A tyrosine lies midway along a helical face of the target, a DUF402 domain-containing protein from Eubacteriales, with leucine and phenylalanine close by and mostly acidic residues around them. A 63-residue minibinder meets this face through its first and third helices. All structures and binding effects described here are computed, and only experiment could confirm them.

Target: MTLKHKLANRPSWSRVLEKKYTCTRVDMDDFHGYVTRLDIIKVKKPLYVLMHRKKLKIADDHYRWFMLFPDEDHYSLTVMMDENDEIVQCYFDIVVKNELNEDGIPGFDDLYLDVVFTKDDNILLDEEDLSAALRKGDVSPDTADLAYFSALEIQRKVEGHYAQLVEWIFRCIKDLL

Starting binder: EFDFRFIYELLRAALKEGFNVEEIEKLVKEVLEEFKDELDDEDYKRLEKFLNKFLKLFKKDNQ

A model of the two together, with the target as the first chain:
């Protein structure tokens, strides 16, 4: 099995020289799970990604990453904010499940698919990795079907509703602001 | 194993275009007809299950 495992506190992120991690439990009508805050205090150099020929800075000194880990859903959400608390990117990882490790830190096994939203755009980030994994037998057909369905479910809820996504995010992260 | 990547891309495009439940039902019927002679019974059942599950998103969560 070759699924990549990710943790909320990003312990192997060598680009970040100094960071602060906070975690809380949130139970609302429309979200049950863990919410984390990662303050990026000092980086070796800024991190940029390319989105439809636009260069987008997603990490630098005094940026903050909030992550939402719902108990029962097949996604994890990373909300990347700049130094002024403006959302730069909302990044959905498609996951098998979210769970705490032995140290109580939320994490997940990544199912290759990612759905990314900004104010103006959305992108599937996958580069054929899920299809290759299915061909190799690294994931079952049922798991691949789950991943595709979960990405469609997220897109259906968010497409045309970015303002509602942002409002919901700020309700979920309120206690960590 | 039969891969739903193409089906996924088609449904994703329909969502971006803002298809309503009737348009989604028509699309699902067309996909099932297209693949009925291309897939064995087990893969066709997988496809039916997937597409019926997708349709339920529109019947419960009408916007």
């Amino acid at each position: 099995m070759t699924l990549k495992h990710k943790l909320a506190n990003r312990p192997s992120w060598s680009r970040v020289l100094e960071k602060k991690y906070t975690c809380t439990r949130v139970d609302m009508d429309d979200f049950h799970g863990y919410v984390t805050r990662l303050d990026i205090i000092k980086v070796k150099k800024p991190l940029y990604v390319l989105m439809h020929r636009k260069k987008l800075k997603i990490a630098d000194d005094h940026y903050r990453w909030f992550m939402l880990f719902p108990d029962e859903d097949h996604y994890s959400l990373t909300v990347m904010m700049d130094e002024n608390d403006e959302i730069v990117q909302c990044y959905f990882d498609i996951v098998v499940k979210n769970e705490l490790n032995e140290d109580g830190i939320p994490g997940f096994d990544d199912l290759y698919l990612d759905v990314v939203f900004t104010k103006d755009d959305n992108i599937l980030l996958d580069e054929e990795d899920l299809s290759a994994a299915l061909r190799k037998g690294d994931v079952s057909p049922d798991t691949a079907d789950l991943a595709y369905f979960s990405a469609l479910e997220i897109q259906r809820k968010v497409e045309g509703h970015y303002a509602q996504l942002v409002e919901w995010i700020f309700r979920c992260i309120k206690d960590l602001l | 194993e039969f891969d739903f990547r193409f089906i996924y891309e088609l449904l994703r495009a329909a969502l971006k275009e803002g298809f309503n439940v009737e348009e989604i039902e028509k699309l699902v019927k067309e996909v099932l007809e297209e693949f009925k002679d291309e897939l064995d019974d087990e893969d066709y059942k997988r496809l039916e299950k997937f597409l019926n599950k997708f349709l339920k998103l529109f019947k419960k969560d009408n916007q």

Residues numbered above 100, including that tyrosine, Tyr148, belong to the target; all others named belong to the binder. Each mutant is made from the working design, the best so far.

## Mutant 1: Phe4→Met + Leu15→Ile

Phe4 rests against Asp145 and Tyr148, and Leu15 against Leu152, Gln155 and Arg156. This mutant may well bind more tightly than the start, by prediction, and becomes the working design. Met4 keeps only Tyr148, while Ile15 exchanges Leu152 for Glu159. Isoleucine's branching may suit this edge of the site, although either change could be responsible.

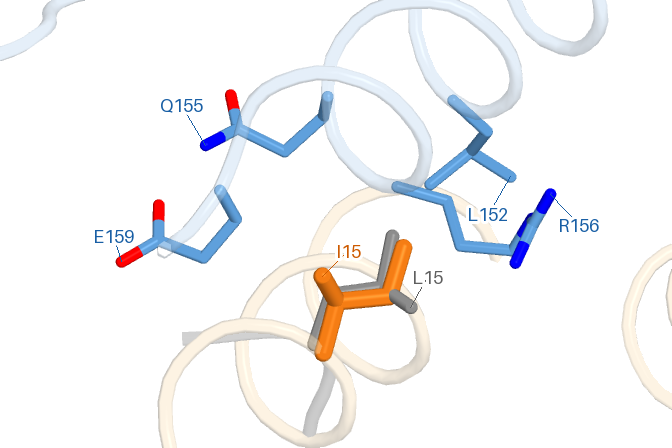
Leu15→Ile, with the old side chain gray, the new one orange, and target Leu152, Gln155, Arg156 and Glu159 blue. Here and below, any dashes link polar atoms that lie close in one sampled model; the description keeps to bonds found in a majority of the models.

## Mutant 2: Glu1→Gln + Glu38→Lys

Neither glutamate has a lasting target contact in the working design. With these changes, the binder is expected to bind more tightly, and both are kept. Gln1 only grazes Pro141 and Lys38 finds no partner, so contacts explain little; shedding negative charge may help against an acidic surface.

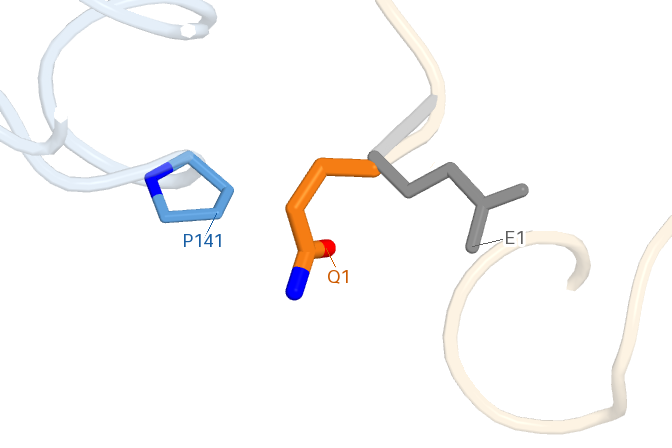
Glu1→Gln beside target Pro141.

## Mutant 3: Met4→Val + Arg5→Asn + Lys53→Gln

Met4 and Arg5 touch Tyr148, Arg5 forms a salt bridge with Glu128, and Lys53 lies on Phe149. Predicted binding goes down, and the mutant is dropped. The aromatic contacts survive, but Asn5 replaces the salt bridge with hydrogen bonds to Ser131 and Tyr148. Losing two positive charges or shortening residue 4 may be the cost.

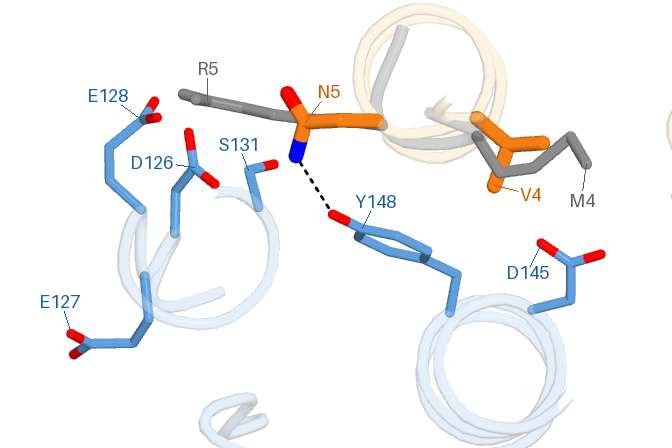
Arg5→Asn + Met4→Val near target Glu128, Ser131, Asp145 and Tyr148.

## Mutant 4: Arg12→Tyr + Lys16→Arg + Lys53→Gln

Arg12 contacts Leu124 and Gln155, Lys16 hydrogen-bonds to Asn122, and Lys53 touches Phe149. If these changes were made, modelled binding would probably be about the same, so the working design stands. Tyr12 hydrogen-bonds to Asn122 and Glu159, and Arg16 pairs with Glu159, perhaps offsetting lost packing such as that of Met4 against Tyr148.

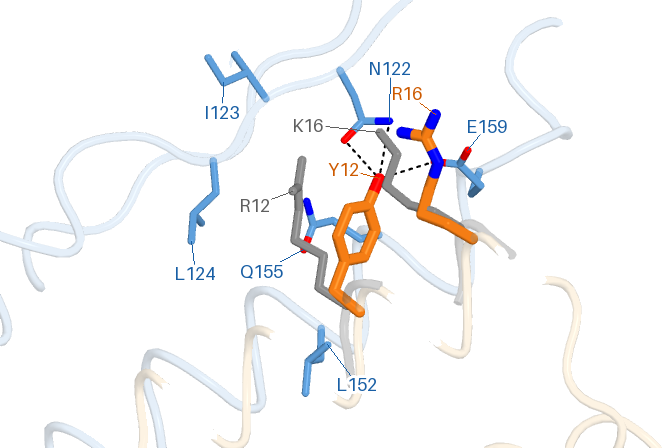
Arg12→Tyr + Lys16→Arg near target Asn122, Leu124, Gln155 and Glu159.

## Mutant 5: Tyr8→Asp + Asp61→Arg

Tyr8 nestles among Leu124, Tyr148, Ala151 and Leu152, while Asp61 pairs with Arg156. In silico, this looks like a severe downgrade, and it is discarded. No reliable bound arrangement emerges. Plausibly, a short carboxylate is ill suited to the hydrophobic patch, Arg61 repels Arg156, or both.

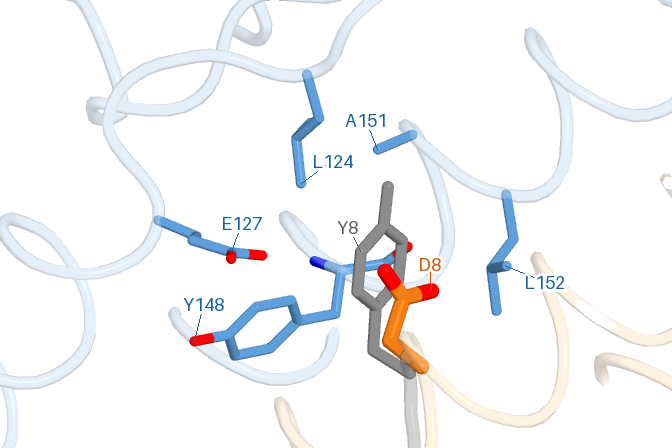
Tyr8→Asp, laid onto the earlier design's pose, among target Leu124, Tyr148, Ala151 and Leu152.

## Mutant 6: Gln1→Glu + Lys16→Arg

Gln1 brushes Pro141, and Lys16 hydrogen-bonds to Asn122. The computed strength of binding persists at about its former level, and neither change is adopted. Glu1 lies against Pro141, and Arg16 forms salt bridges with Asp121 and Glu159. These may add little, or be offset by the restored negative charge.

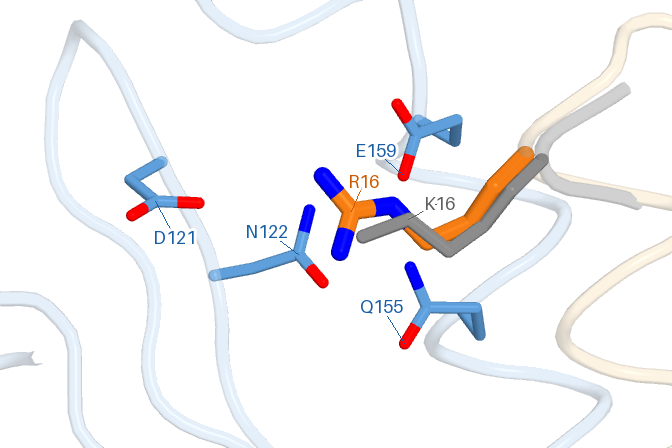
Lys16→Arg near target Asp121, Asn122 and Glu159.

## Mutant 7: Glu9→Tyr + Arg12→Phe + Ile15→Lys

Glu9 has no steady partner, Arg12 touches Leu124 and Gln155, and Ile15 spans Gln155, Arg156 and Glu159. As modelled, this mutant may well bind less tightly, and it is set aside. Tyr9 hydrogen-bonds to Glu127, but Phe12 keeps only Gln155 and Lys15 only Arg156, which Phe58 no longer reaches. Thinner packing around Arg156 is a possible cause.

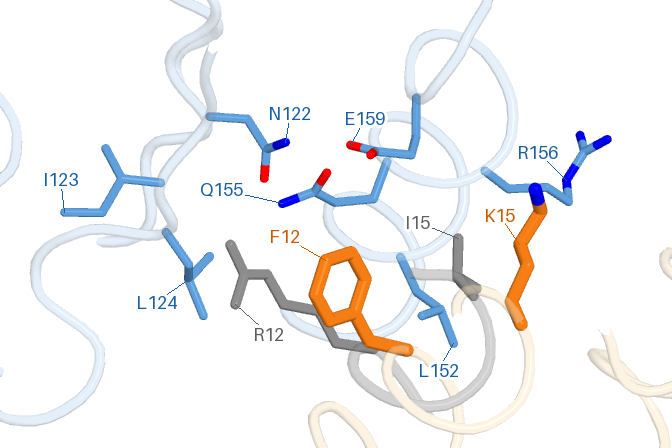
Arg12→Phe + Ile15→Lys near target Leu124, Gln155, Arg156 and Glu159.

## Mutant 8: Ile15→Glu + Arg46→His + Phe50→Tyr

Ile15 lies by Arg156, Arg46 touches Pro141 and pairs with Asp145, and Phe50 covers Asp145, Tyr148, Phe149 and Leu152. With these changes, the binder is expected to bind far less tightly, and none is kept. Glu15 gains a salt bridge to Arg156, His46 holds Asp145 by a hydrogen bond instead of an ion pair, and Tyr50 loses Tyr148 and Leu152. Its hydroxyl may fit poorly in this nonpolar centre, though the three effects cannot be separated.

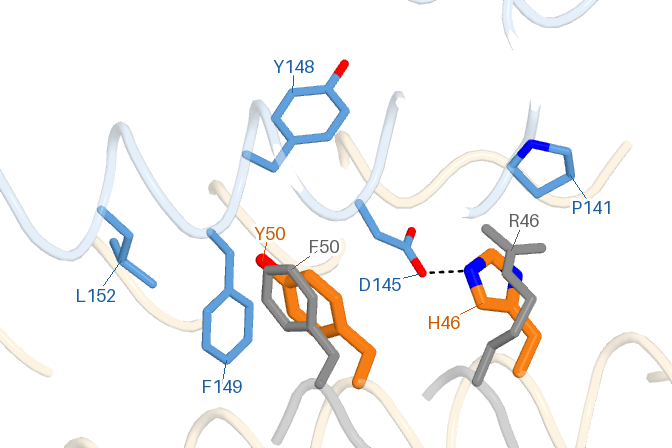
Phe50→Tyr + Arg46→His near target Pro141, Asp145, Tyr148, Phe149 and Leu152.

## Mutant 9: Asp3→Val + Leu57→Glu

Asp3 hydrogen-bonds to Ser131 and touches Leu134; Leu57 meets Phe149, Glu153 and Arg156. If these changes were made, predicted binding would probably be compromised, so they are left out. Val3 loses touch with the target, and Glu57 retains only the like-charged Glu153. The combined losses at both ends of the interface may explain the decline.

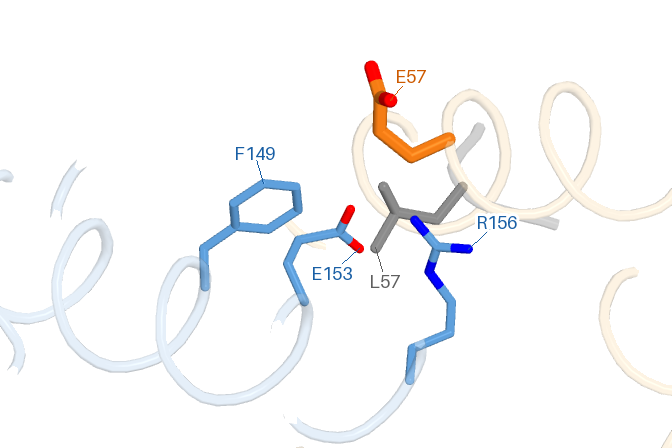
Leu57→Glu beside target Phe149, Glu153 and Arg156.

## Mutant 10: Arg12→Leu + Glu17→Arg + Phe58→Tyr

Arg12 touches Leu124 and hydrogen-bonds to Gln155, Glu17 has no steady contact, and Phe58 leans on Arg156. In silico, this looks like an upgrade, and it becomes the working design. Leu12 lies against Gln155, which now hydrogen-bonds to Tyr8, while Tyr58 keeps Arg156 and Arg17 stays free. Met4 also reaches Asp145, suggesting a better overall seating that cannot be credited to one change.

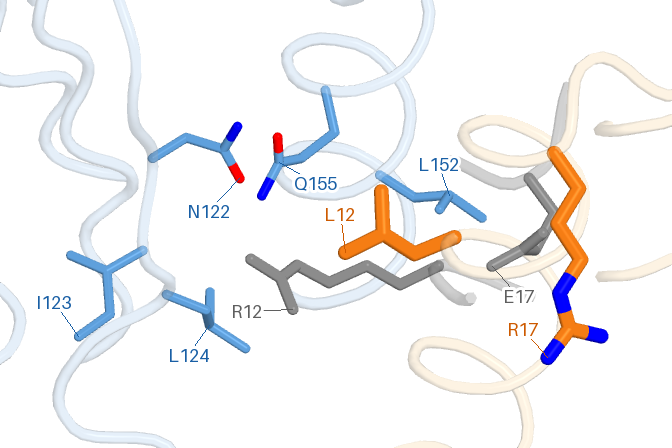
Arg12→Leu + Glu17→Arg, with target Asn122, Leu124, Leu152 and Gln155.

## Mutant 11: Arg5→Ile + Leu57→Asp

Arg5 now pairs with Glu127 and Glu128 and touches Tyr148, while Leu57 meets Phe149 and Glu153. Predicted binding stays roughly put, as does the working design. Ile5 still touches Glu127 and Tyr148, and Asp57 sits near Glu153 without reaching Phe149. Binder Glu9 is no longer close to Glu127, and that relief may offset the lost salt bridges and new repulsion.

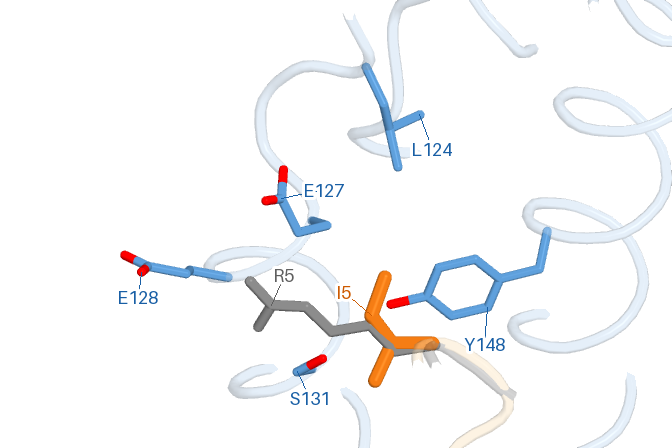
Arg5→Ile near target Glu127, Glu128 and Tyr148.

## Mutant 12: Asp3→Ser + Asn20→Thr + Ile24→Val

Of these three, only Asp3 reaches the target, at Ser131 and Leu134. The computed strength of binding largely persists, and the changes are not adopted. Ser3 skims Glu127, Ser131, Leu134 and Tyr148, while the other two remain out of contact. The hydrogen bond to Ser131 therefore seems dispensable.

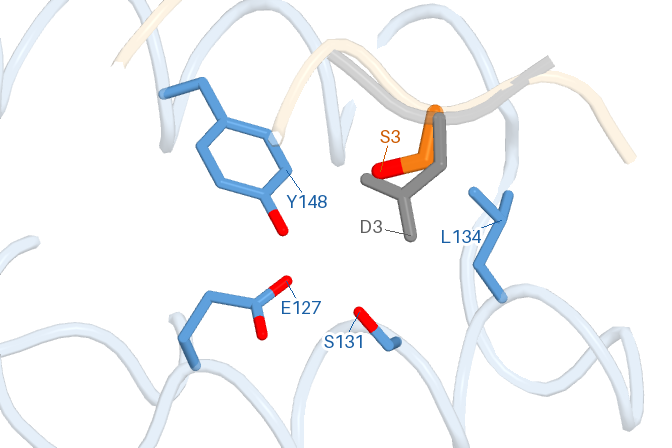
Asp3→Ser near target Glu127, Ser131, Leu134 and Tyr148.

## Mutant 13: Arg5→Pro + Leu12→Phe + Tyr58→Leu

Arg5 engages Glu127, Glu128 and Tyr148, Leu12 touches Gln155, and Tyr58 touches Arg156. By prediction, this mutant may well bind far less tightly, and it is rejected. Phe12 adds Glu159 and Leu58 keeps Arg156, but Pro5 retains only Tyr148, and the preceding loop releases Ser131 and Leu134. Since mutant 11 tolerates losing the same salt bridges, proline's rigid backbone may be distorting the start of helix 1.

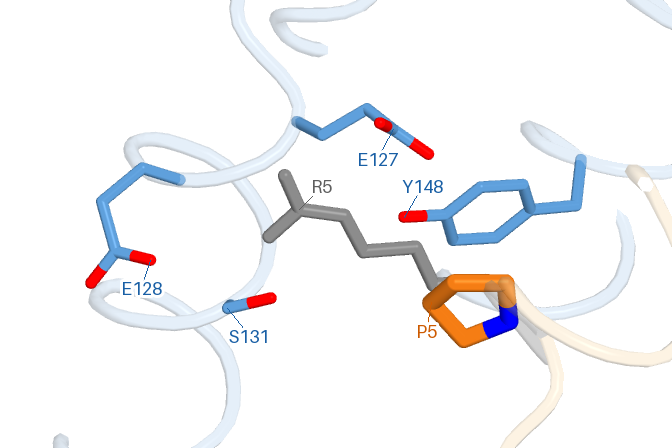
Arg5→Pro near target Glu127, Glu128, Ser131 and Tyr148.

## Mutant 14: Gln1→Ser + Arg5→Lys + Tyr8→Arg

Gln1 touches Leu134 and Pro141, Arg5 pairs with Glu127 and Glu128, and Tyr8 occupies the hydrophobic patch. If these changes were made, modelled binding would probably be little affected, so the working design stays. Ser1 keeps Pro141, and Lys5 pairs with Glu128. Arg8 lies along Leu124, Tyr148 and Leu152, hydrogen-bonds to Gln155 and pairs with Glu127, so its long aliphatic stem apparently stands in for the ring.

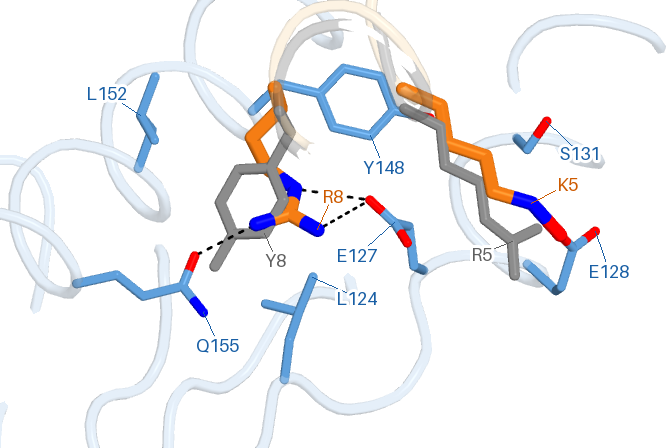
Tyr8→Arg + Arg5→Lys among target Leu124, Glu127, Glu128, Tyr148, Leu152 and Gln155.

## Mutant 15: Arg46→Tyr + Phe54→Val

Arg46 touches Pro141 and pairs with Asp145, while Phe54 covers Leu152 and Arg156. In silico, this looks like a large downgrade, and it is dropped. Tyr46 meets Pro141 and Asp142 without a salt bridge, and Val54 touches Phe149 and Leu152 but not Arg156. The lost ion pair, shared with mutant 8, and the reduced bulk at 54 are both plausible causes.

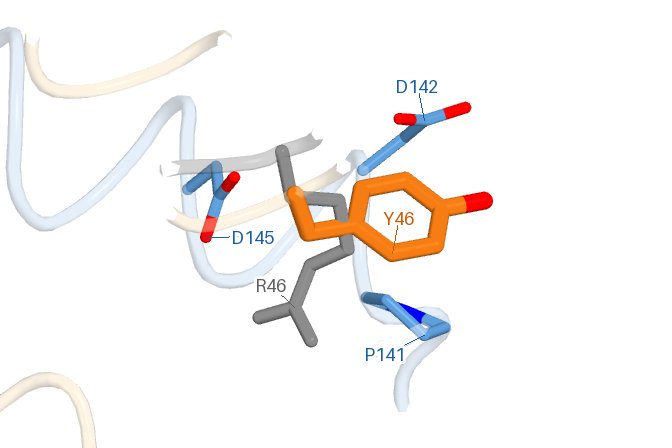
Arg46→Tyr beside target Pro141, Asp142 and Asp145.

## Mutant 16: Gln1→Ile + Tyr8→Trp + Ile15→Tyr

Gln1 touches Leu134 and Pro141, Tyr8 sits in its patch bonded to Gln155, and Ile15 meets Arg156 and Glu159. The predicted strength of binding shrinks, and nothing is carried forward. Ile1 preserves both contacts, Trp8 loses Ala151 and Gln155, and Tyr15 hydrogen-bonds to the Arg156 backbone but leaves Glu159. Arg5 also trades its glutamate partners for Asp126, suggesting that the larger rings displace helix 1.

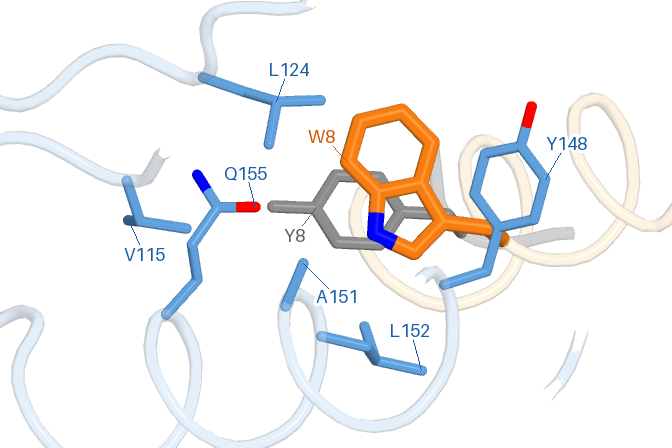
Tyr8→Trp among target Leu124, Tyr148, Ala151, Leu152 and Gln155.

## The final design

The best design is mutant 10, which carries Glu1→Gln + Phe4→Met + Arg12→Leu + Leu15→Ile + Glu17→Arg + Glu38→Lys + Phe58→Tyr. It is predicted to bind far better than the start, through a confidently modelled interface.

Final binder: QFDMRFIYELLLAAIKRGFNVEEIEKLVKEVLEEFKDKLDDEDYKRLEKFLNKFLKLYKKDNQ

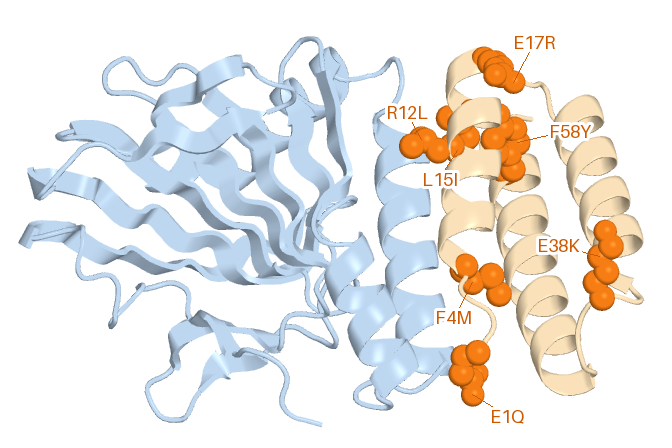
The final complex, with the target pale blue, the binder pale orange, and side chains that differ from the start as orange spheres.

The predictions favor a binder that covers target Tyr148, Phe149 and Leu152 with Met4, Tyr8, Leu11, Phe50 and Phe54, flanked by salt bridges from Arg46 to Asp145 and from Asp61 to Arg156. Position 8 appears to need nonpolar length with a polar tip, as tyrosine and arginine provide. Leu12, Ile15 and Tyr58 suit the edge around Gln155 and Arg156, and less negative charge overall may help. Positions 1, 3, 5, 16 and 57 accept some variation.

Because every mutant combines changes, these preferences remain inferences. With that caution, the predictions favor avoiding proline at 5, aspartate or tryptophan at 8, charged or aromatic residues at 15, a hydroxyl at 50, a small side chain at 54, and the loss of either flanking salt bridge.